Engineer: The target is a carboxypeptidase regulatory-like domain-containing protein from Xanthocytophaga, or possibly one domain of it: MKKAALGLLILTLLSFAFTTPKQITTTALRVTVLDDAGNIQEGAKVTLYKTQEDFEKEQNPVSAAQTTSNKGFVIFRSLEPKIYYVAVSKGDLDNSGGSTQTQELKSGAVNKVNIIIE

The starting design is a 74-residue minibinder: SEVEETLAFVKKAKKISKTPREFKVLVKPYVRARGNRAEDLDNPDGTKSYEIRFPNSKARIRANLDSDDIVVID

Folding the sequences together gives this model.
């Protein structure tokens, strides 16, 4: 076997190892928290659940709860293109009287929801 | 008293609820209708509670969401 042919084979194998397929754009969800007057809410605790059972039992969150910034939102990344369940609280306000589900998330997009707490 | 009436309701809600979310859905409207407040707490042991506060009393009712434990704190 010629040394030049072996060297070319090693180079092509290394190129393949470094040229992985472009990763699929991750699916994300931006949750904006508002009060019933439409004002954005800083300091709201936002927890995301994958199933209705986990949401009802307050168990197995998708990730650690996030706290909204002065812009009133948080972003969850690396999600699946499905419906998620959202729990939001701030002091004695929460979203129990309002929306608790997302739409089915669009794959590869930043999906946006507004959650009202009262 | 308001605390005693609220405690009785909380015990009943705990008994009939199957999940923490169902418990809070029952308790929050009752508490608010009487001018009181309730909020989530993270306990040091990693469990969670729903704590009711009364504007005219130092008493608090703390219902553990991960067990049947309900305590009055004053």
């Amino acid at each position: 076997m010629k040394k030049a042919a072996l060297g070319l084979l090693i180079l092509t194998l290394l190129s393949f190892a470094f040229t992985t397929p472009k990763q699929i754009t991750t699916t994300a969800l931006r949750v904006t928290v508002l009060d019933d007057a439409g004002n954005i809410q800083e300091g709201a605790k936002v927890t995301l659940y994958k199933t209705q059972e986990d949401f009802e039992k307050e168990q197995n969150p998708v990730s650690a709860a996030q706290t909204t910034s002065n812009k009133g939102f948080v972003i969850f990344r690396s999600l699946e293109p499905k419906i998620y369940y959202v729990a939001v609280s701030k002091g004695d306000l929460d979203n129990s009287g309002g929306s608790t589900q997302t739409q089915e998330l669009k794959s590869g997009a930043v999906n946006k929801v507004n959650i009202i707490i009262e | 008293s308001e605390v005693e009436e609220t405690l009785a309701f909380v015990k009943k809600a705990k008994k009939i609820s199957k999940t923490p979310r169902e418990f809070k859905v029952l308790v929050k409207p009752y508490v608010r209708a009487r001018g009181n407040r309730a909020e989530d707490l993270d306990n040091p042991d990693g469990t969670k509670s729903y704590e009711i506060r009364f504007p005219n009393s130092k008493a608090r009712i703390r219902a553990n969401l991960d067990s049947d434990d309900i305590v009055v704190i004053d």

Where do they meet?

Analyst: The binder's second helix and first strand make most of the contacts. They face the target's Phe55 to Glu58, its Lys45, and loops carrying Gly91, Asp92, Asp94 and Glu118, a largely acidic surface. All structures and outcomes here are computed predictions, untested by experiment.

Engineer: The binder's Arg32, on the second helix, hydrogen-bonds to the target's backbone at Asp92 and Glu118. Would you expect R32K to loosen the hold?

Analyst: No, the predicted hold is about the same. Lysine loses both bonds and only grazes Glu118, so those bonds seem dispensable. Arg32 stays.

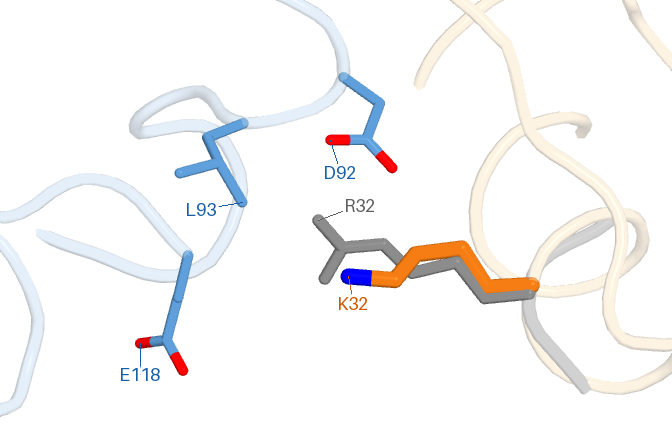
R32K, with the old side chain gray, the new one orange, and target residues Asp92, Leu93 and Glu118 blue. Dashes in these pictures mark polar contacts in a single prediction; some don't hold up in repeat predictions, and the text doesn't count them.

Engineer: Pro20, on the same helix, rests against the target's Lys57 and Glu58. Does P20A do anything to binding at all?

Analyst: Yes, it weakens predicted binding. Alanine keeps only Glu58, while the binder's Thr19 picks up Lys57. Proline's rigid ring may both fill this spot and steady the helix.

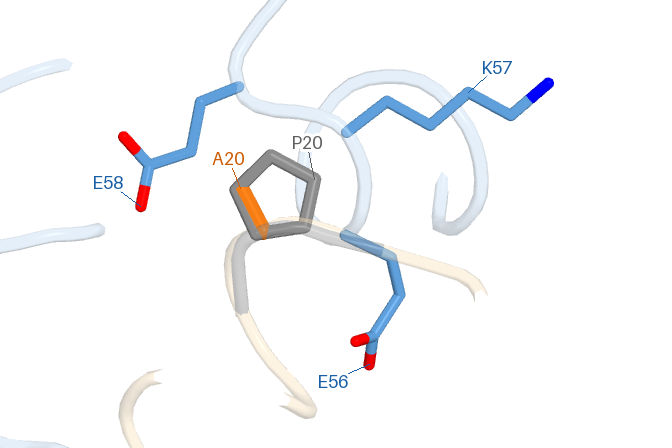
P20A beside target residues Glu56, Lys57 and Glu58.

Engineer: Asp40, on the binder's first strand, sits near the target's similarly charged Glu58. After D40Q, how well does it bind?

Analyst: Probably less well than before, by the prediction. Glutamine removes the charge, but this design cannot be placed reliably on the target, so contacts offer no explanation.

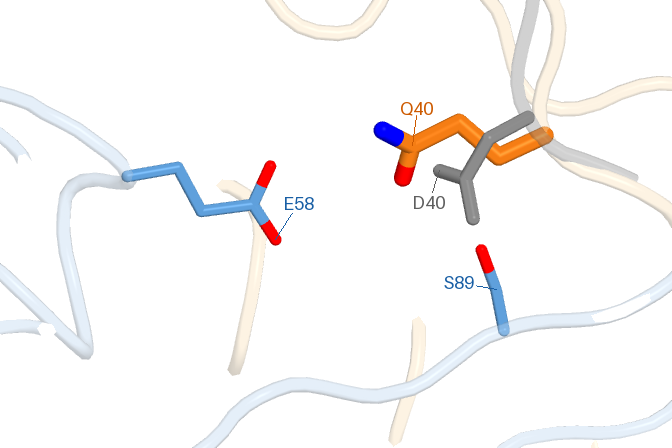
D40Q with target residues Glu58 and Ser89.

Engineer: The binder's Lys28, on the second helix, lies against the target's Asp94, forms a salt bridge with it, and hydrogen-bonds to the backbone of Glu118. Would you expect K28Y to loosen the hold?

Analyst: Yes, the modelled hold loosens greatly, and no dependable arrangement emerges. A bulky, neutral ring presumably cannot replace a positive charge among these oxygens.

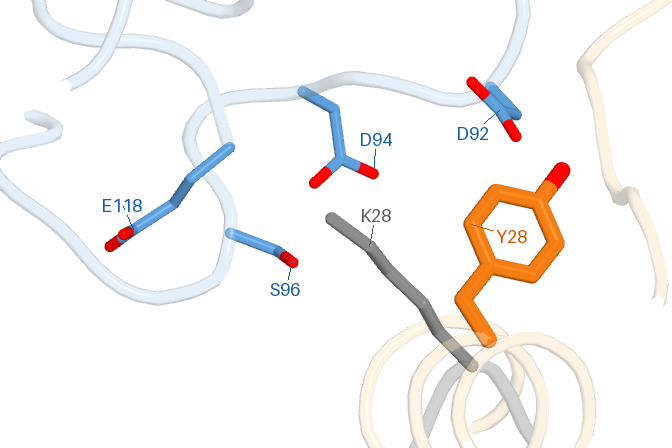
K28Y with target residues Asp92, Asp94, Ser96 and Glu118.

Engineer: Ala38, on the binder's first strand, just brushes the target's Gly91 and Asp92. Does A38S affect binding at all?

Analyst: Yes, it is predicted to weaken it. Serine makes the same faint contacts, so they don't explain the loss.

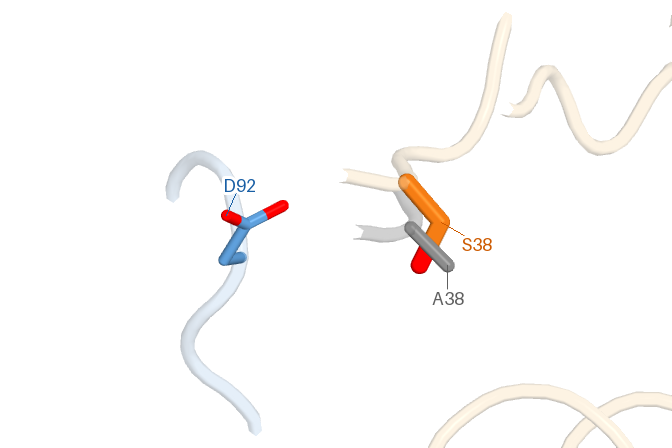
A38S near the target's Asp92.

Engineer: Back to the binder's Arg32 and its bonds to the target's backbone at Asp92 and Glu118. How well does it bind after R32Y?

Analyst: Less well than before, the prediction suggests. Tyrosine keeps the bond to Asp92. Since lysine keeps neither bond and costs nothing evident, positive charge on a flexible side chain may matter more.

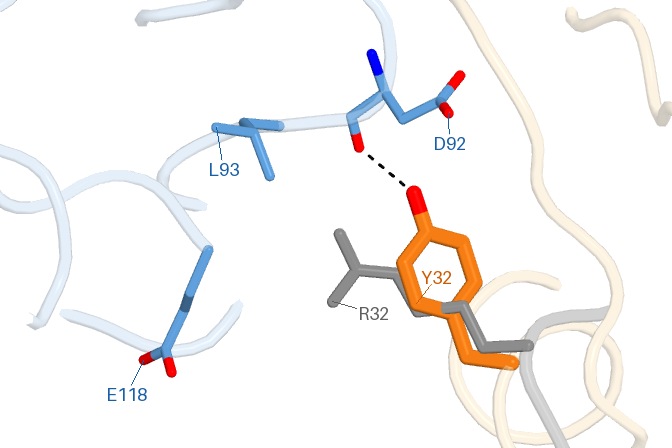
R32Y with target residues Asp92, Leu93 and Glu118.

Engineer: Arg21, on the binder's second helix, lies against the target's Phe55, Glu56 and Glu58. It hydrogen-bonds to the backbones of the first two and forms a salt bridge with the third. Would you expect R21Y to loosen the hold?

Analyst: No, it tightens the predicted hold, making this the best design so far. Tyrosine keeps the packing against Phe55 and Glu56 and the backbone-to-backbone bond with Glu56. It also reaches the target's Ser96 and Thr100 and hydrogen-bonds to the backbone of Gly97. Spanning both stretches of the target probably outweighs losing Glu58, the bond to Phe55, and a bond from the binder's Thr19 to Glu56.

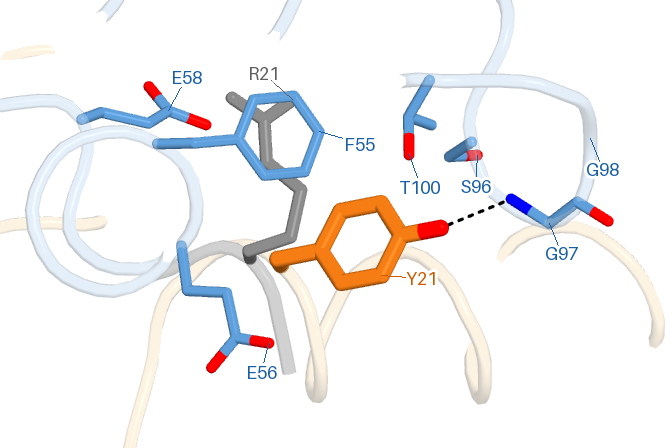
R21Y with target residues Phe55, Glu56, Glu58, Ser96, Gly97 and Thr100.

Engineer: With R21Y carried forward, the binder's Lys28 pairs with the target's Asp94 and bonds to the backbones of Asp94, Ser96 and Glu118. Does K28A do anything to binding?

Analyst: Yes, computed binding weakens sharply, with no trustworthy placement. Alanine has neither the reach nor the charge those interactions likely require.

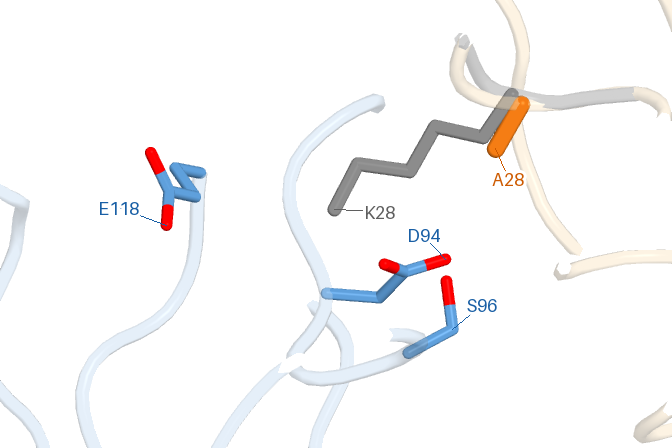
K28A laid onto the earlier design's pose, with target residues Asp94, Ser96 and Glu118.

Engineer: And after K28Q, which puts a longer, polar side chain at that same salt bridge and those backbone bonds?

Analyst: It is expected to bind far less well than the best design so far, and its position is again uncertain. Glutamine can donate hydrogen bonds but is neutral, like tyrosine and alanine, which points to a need for lysine's charged tip.

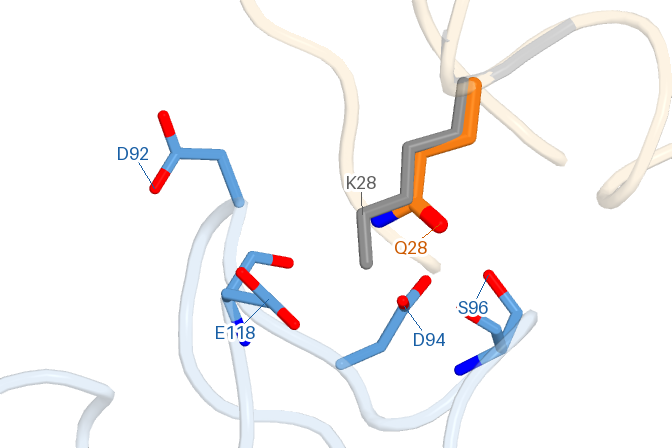
K28Q laid onto the earlier design's pose, with target residues Asp92, Asp94, Ser96 and Glu118.

Engineer: The binder's Tyr21 stretches from the target's Phe55 and Glu56 to Ser96, Gly97 and Thr100. Would you expect Y21N to loosen the hold?

Analyst: Yes, the predicted hold is much looser, with no reliable structure for the complex. Asparagine is probably too short to provide the packing that arginine or tyrosine does.

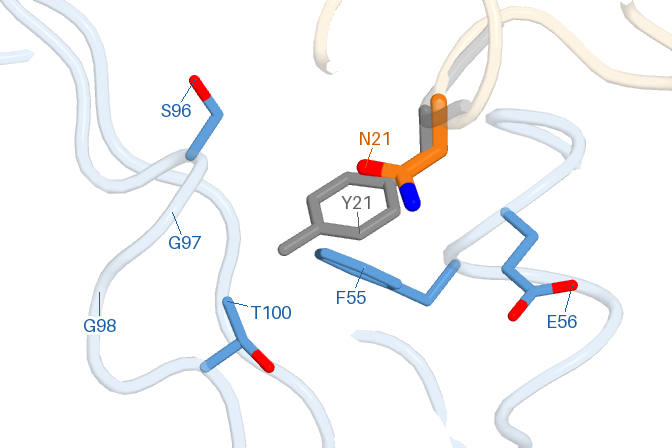
Y21N with target residues Phe55, Glu56, Ser96, Gly97 and Thr100.

Engineer: The binder's Ala38 still only skims the target's Gly91 and Asp92. Does A38T do anything at all?

Analyst: Yes, it greatly weakens modelled binding. Those light contacts persist, but the binder's neighbouring Glu39 comes away from Gly91. Together with serine, this suggests that extra bulk or a hydroxyl is unwelcome, though the contacts hardly explain so large a loss.

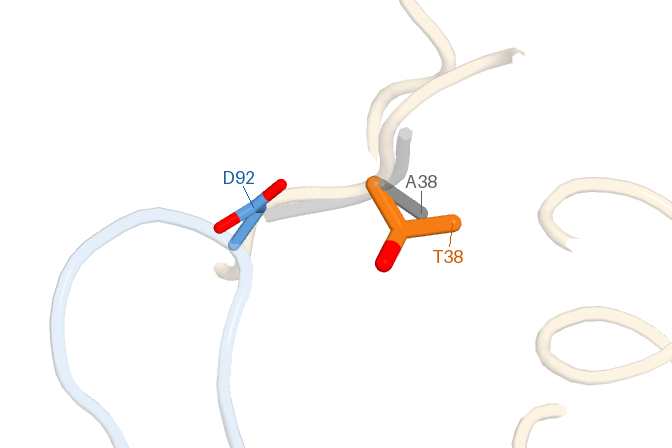
A38T near the target's Asp92.

Engineer: Tyr50, on the binder's second strand, has only a glancing contact with the target's Asp94. After Y50Q, how well does it bind?

Analyst: Probably far less well, according to the prediction. Glutamine makes no consistent target contact. The binder's Tyr21 loses the target's Thr100, and Lys28 loses its backbone bond to Asp94, although the binder's Arg32 gains a salt bridge to Asp94 and Glu39 meets the target's Asp92. The ring may support the interface from behind.

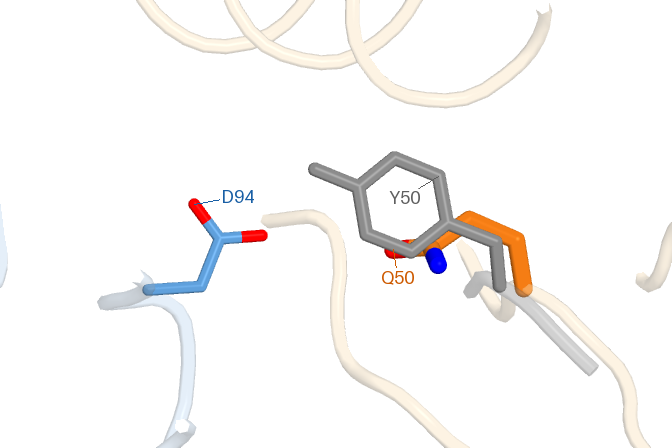
Y50Q near the target's Asp94.

Engineer: Would you expect Y50W, at that same glancing contact, to loosen the hold?

Analyst: No, the computed hold is essentially unchanged. Tryptophan also grazes the target's Asp94, while the binder's Asp40 is no longer close to that charge and bonds to the target's Ser89. Either aromatic ring seems to supply the support that glutamine cannot. Tyr50 stays.

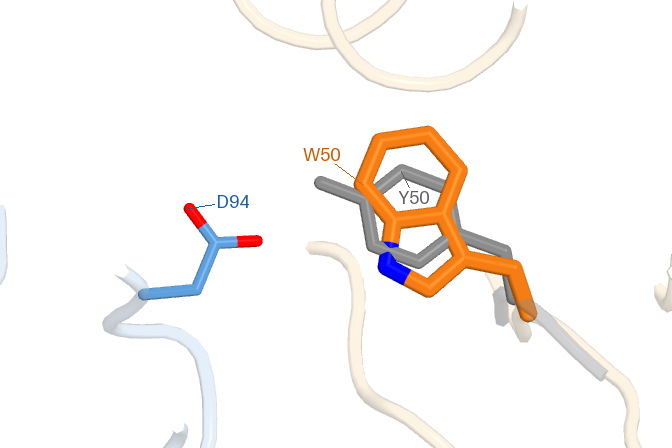
Y50W near the target's Asp94.

Engineer: Leu65, in a binder loop, scarcely reaches the target's Glu58. Does L65F do anything to binding?

Analyst: Not really, it is predicted to be neutral. Phenylalanine settles against Glu58, but that extra contact apparently adds little, so Leu65 stays.

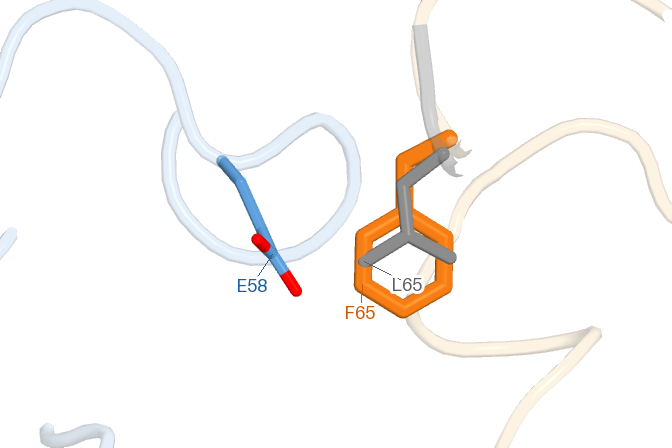
L65F beside the target's Glu58.

Engineer: Ser49, on the binder's second strand, has no lasting contact with the target. After S49T, how well does it bind?

Analyst: Probably better, by the prediction, so S49T joins R21Y in the best design so far. Threonine makes no lasting contact either, and the binder's Lys48 now sits near the target's like-charged Lys45, so contacts don't explain the gain. Threonine's branched side chain favors strands and might steady this one.

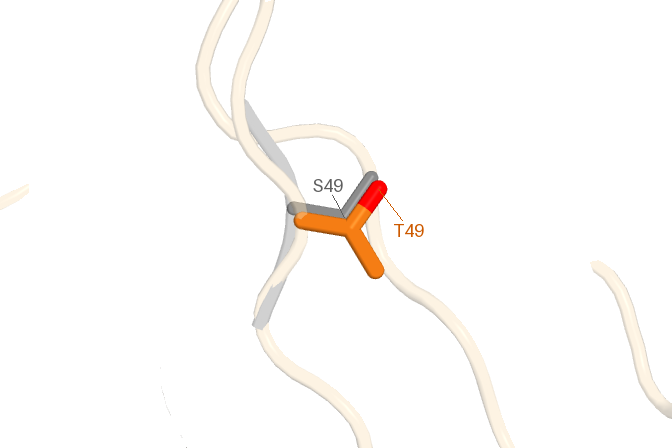
S49T, with no target residue close enough to be drawn.

Engineer: The binder's Asp40 now lies near two negative target residues, Glu58 and Asp94. Would you expect D40N to loosen the hold?

Analyst: No, the predicted hold tightens, and the mutation is kept. Asparagine rests against the target's Ser89 and hydrogen-bonds to Asp94. The binder's Lys28 shows its bond to the target's Ser96 backbone again, while Lys48 loses its salt bridge to Glu58. Trading repulsion for a hydrogen bond likely helps. Glutamine also removes the charge yet fares worse, so length may matter too, although that comparison is with the starting design.

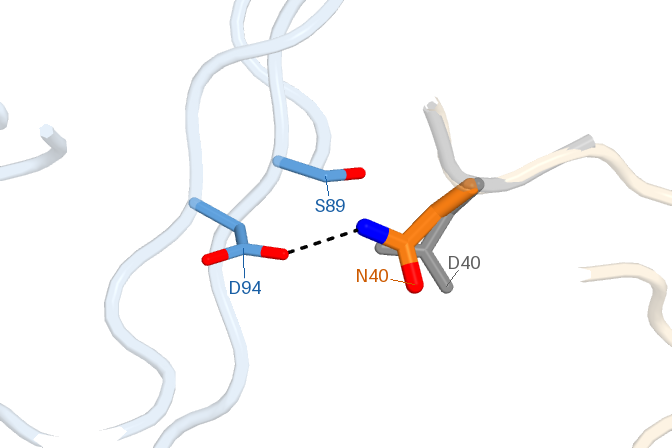
D40N with target residues Ser89 and Asp94.

Engineer: Which design is best overall?

Analyst: The one carrying R21Y/D40N/S49T, which has a confidently modelled interface and is predicted to bind far better than the start: SEVEETLAFVKKAKKISKTPYEFKVLVKPYVRARGNRAENLDNPDGTKTYEIRFPNSKARIRANLDSDDIVVID

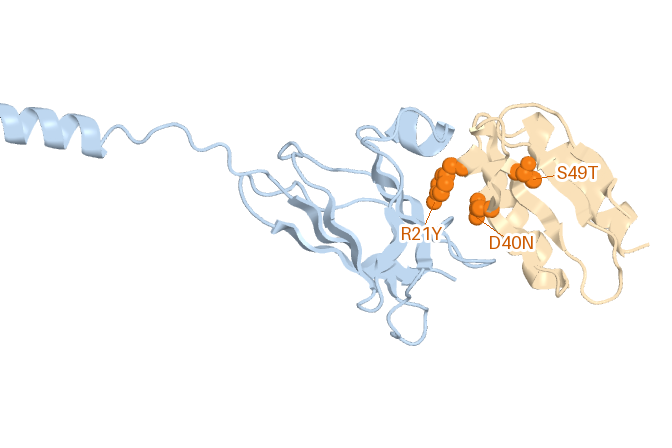
The final complex, with the target pale blue, the binder pale orange, and the side chains changed by R21Y/D40N/S49T as orange spheres.

Engineer: So what does this target want from a binder?

Analyst: On the binder's second helix, the predictions favor lysine at 28, meeting the target's Asp94 and nearby backbone, and tyrosine at 21, spanning from the target's Phe55 to Gly97 and Thr100. They also favor proline at 20 and a positive side chain at 32. On the binder's strands, they prefer a short, neutral amide at 40, alanine at 38, threonine at 49 and a large aromatic ring at 50, although the last three have little or no target contact.

They argue against neutral replacements for the binder's Lys28, a short side chain at 21, alanine at 20, tyrosine at 32, serine or threonine at 38, and glutamine at 40 or 50.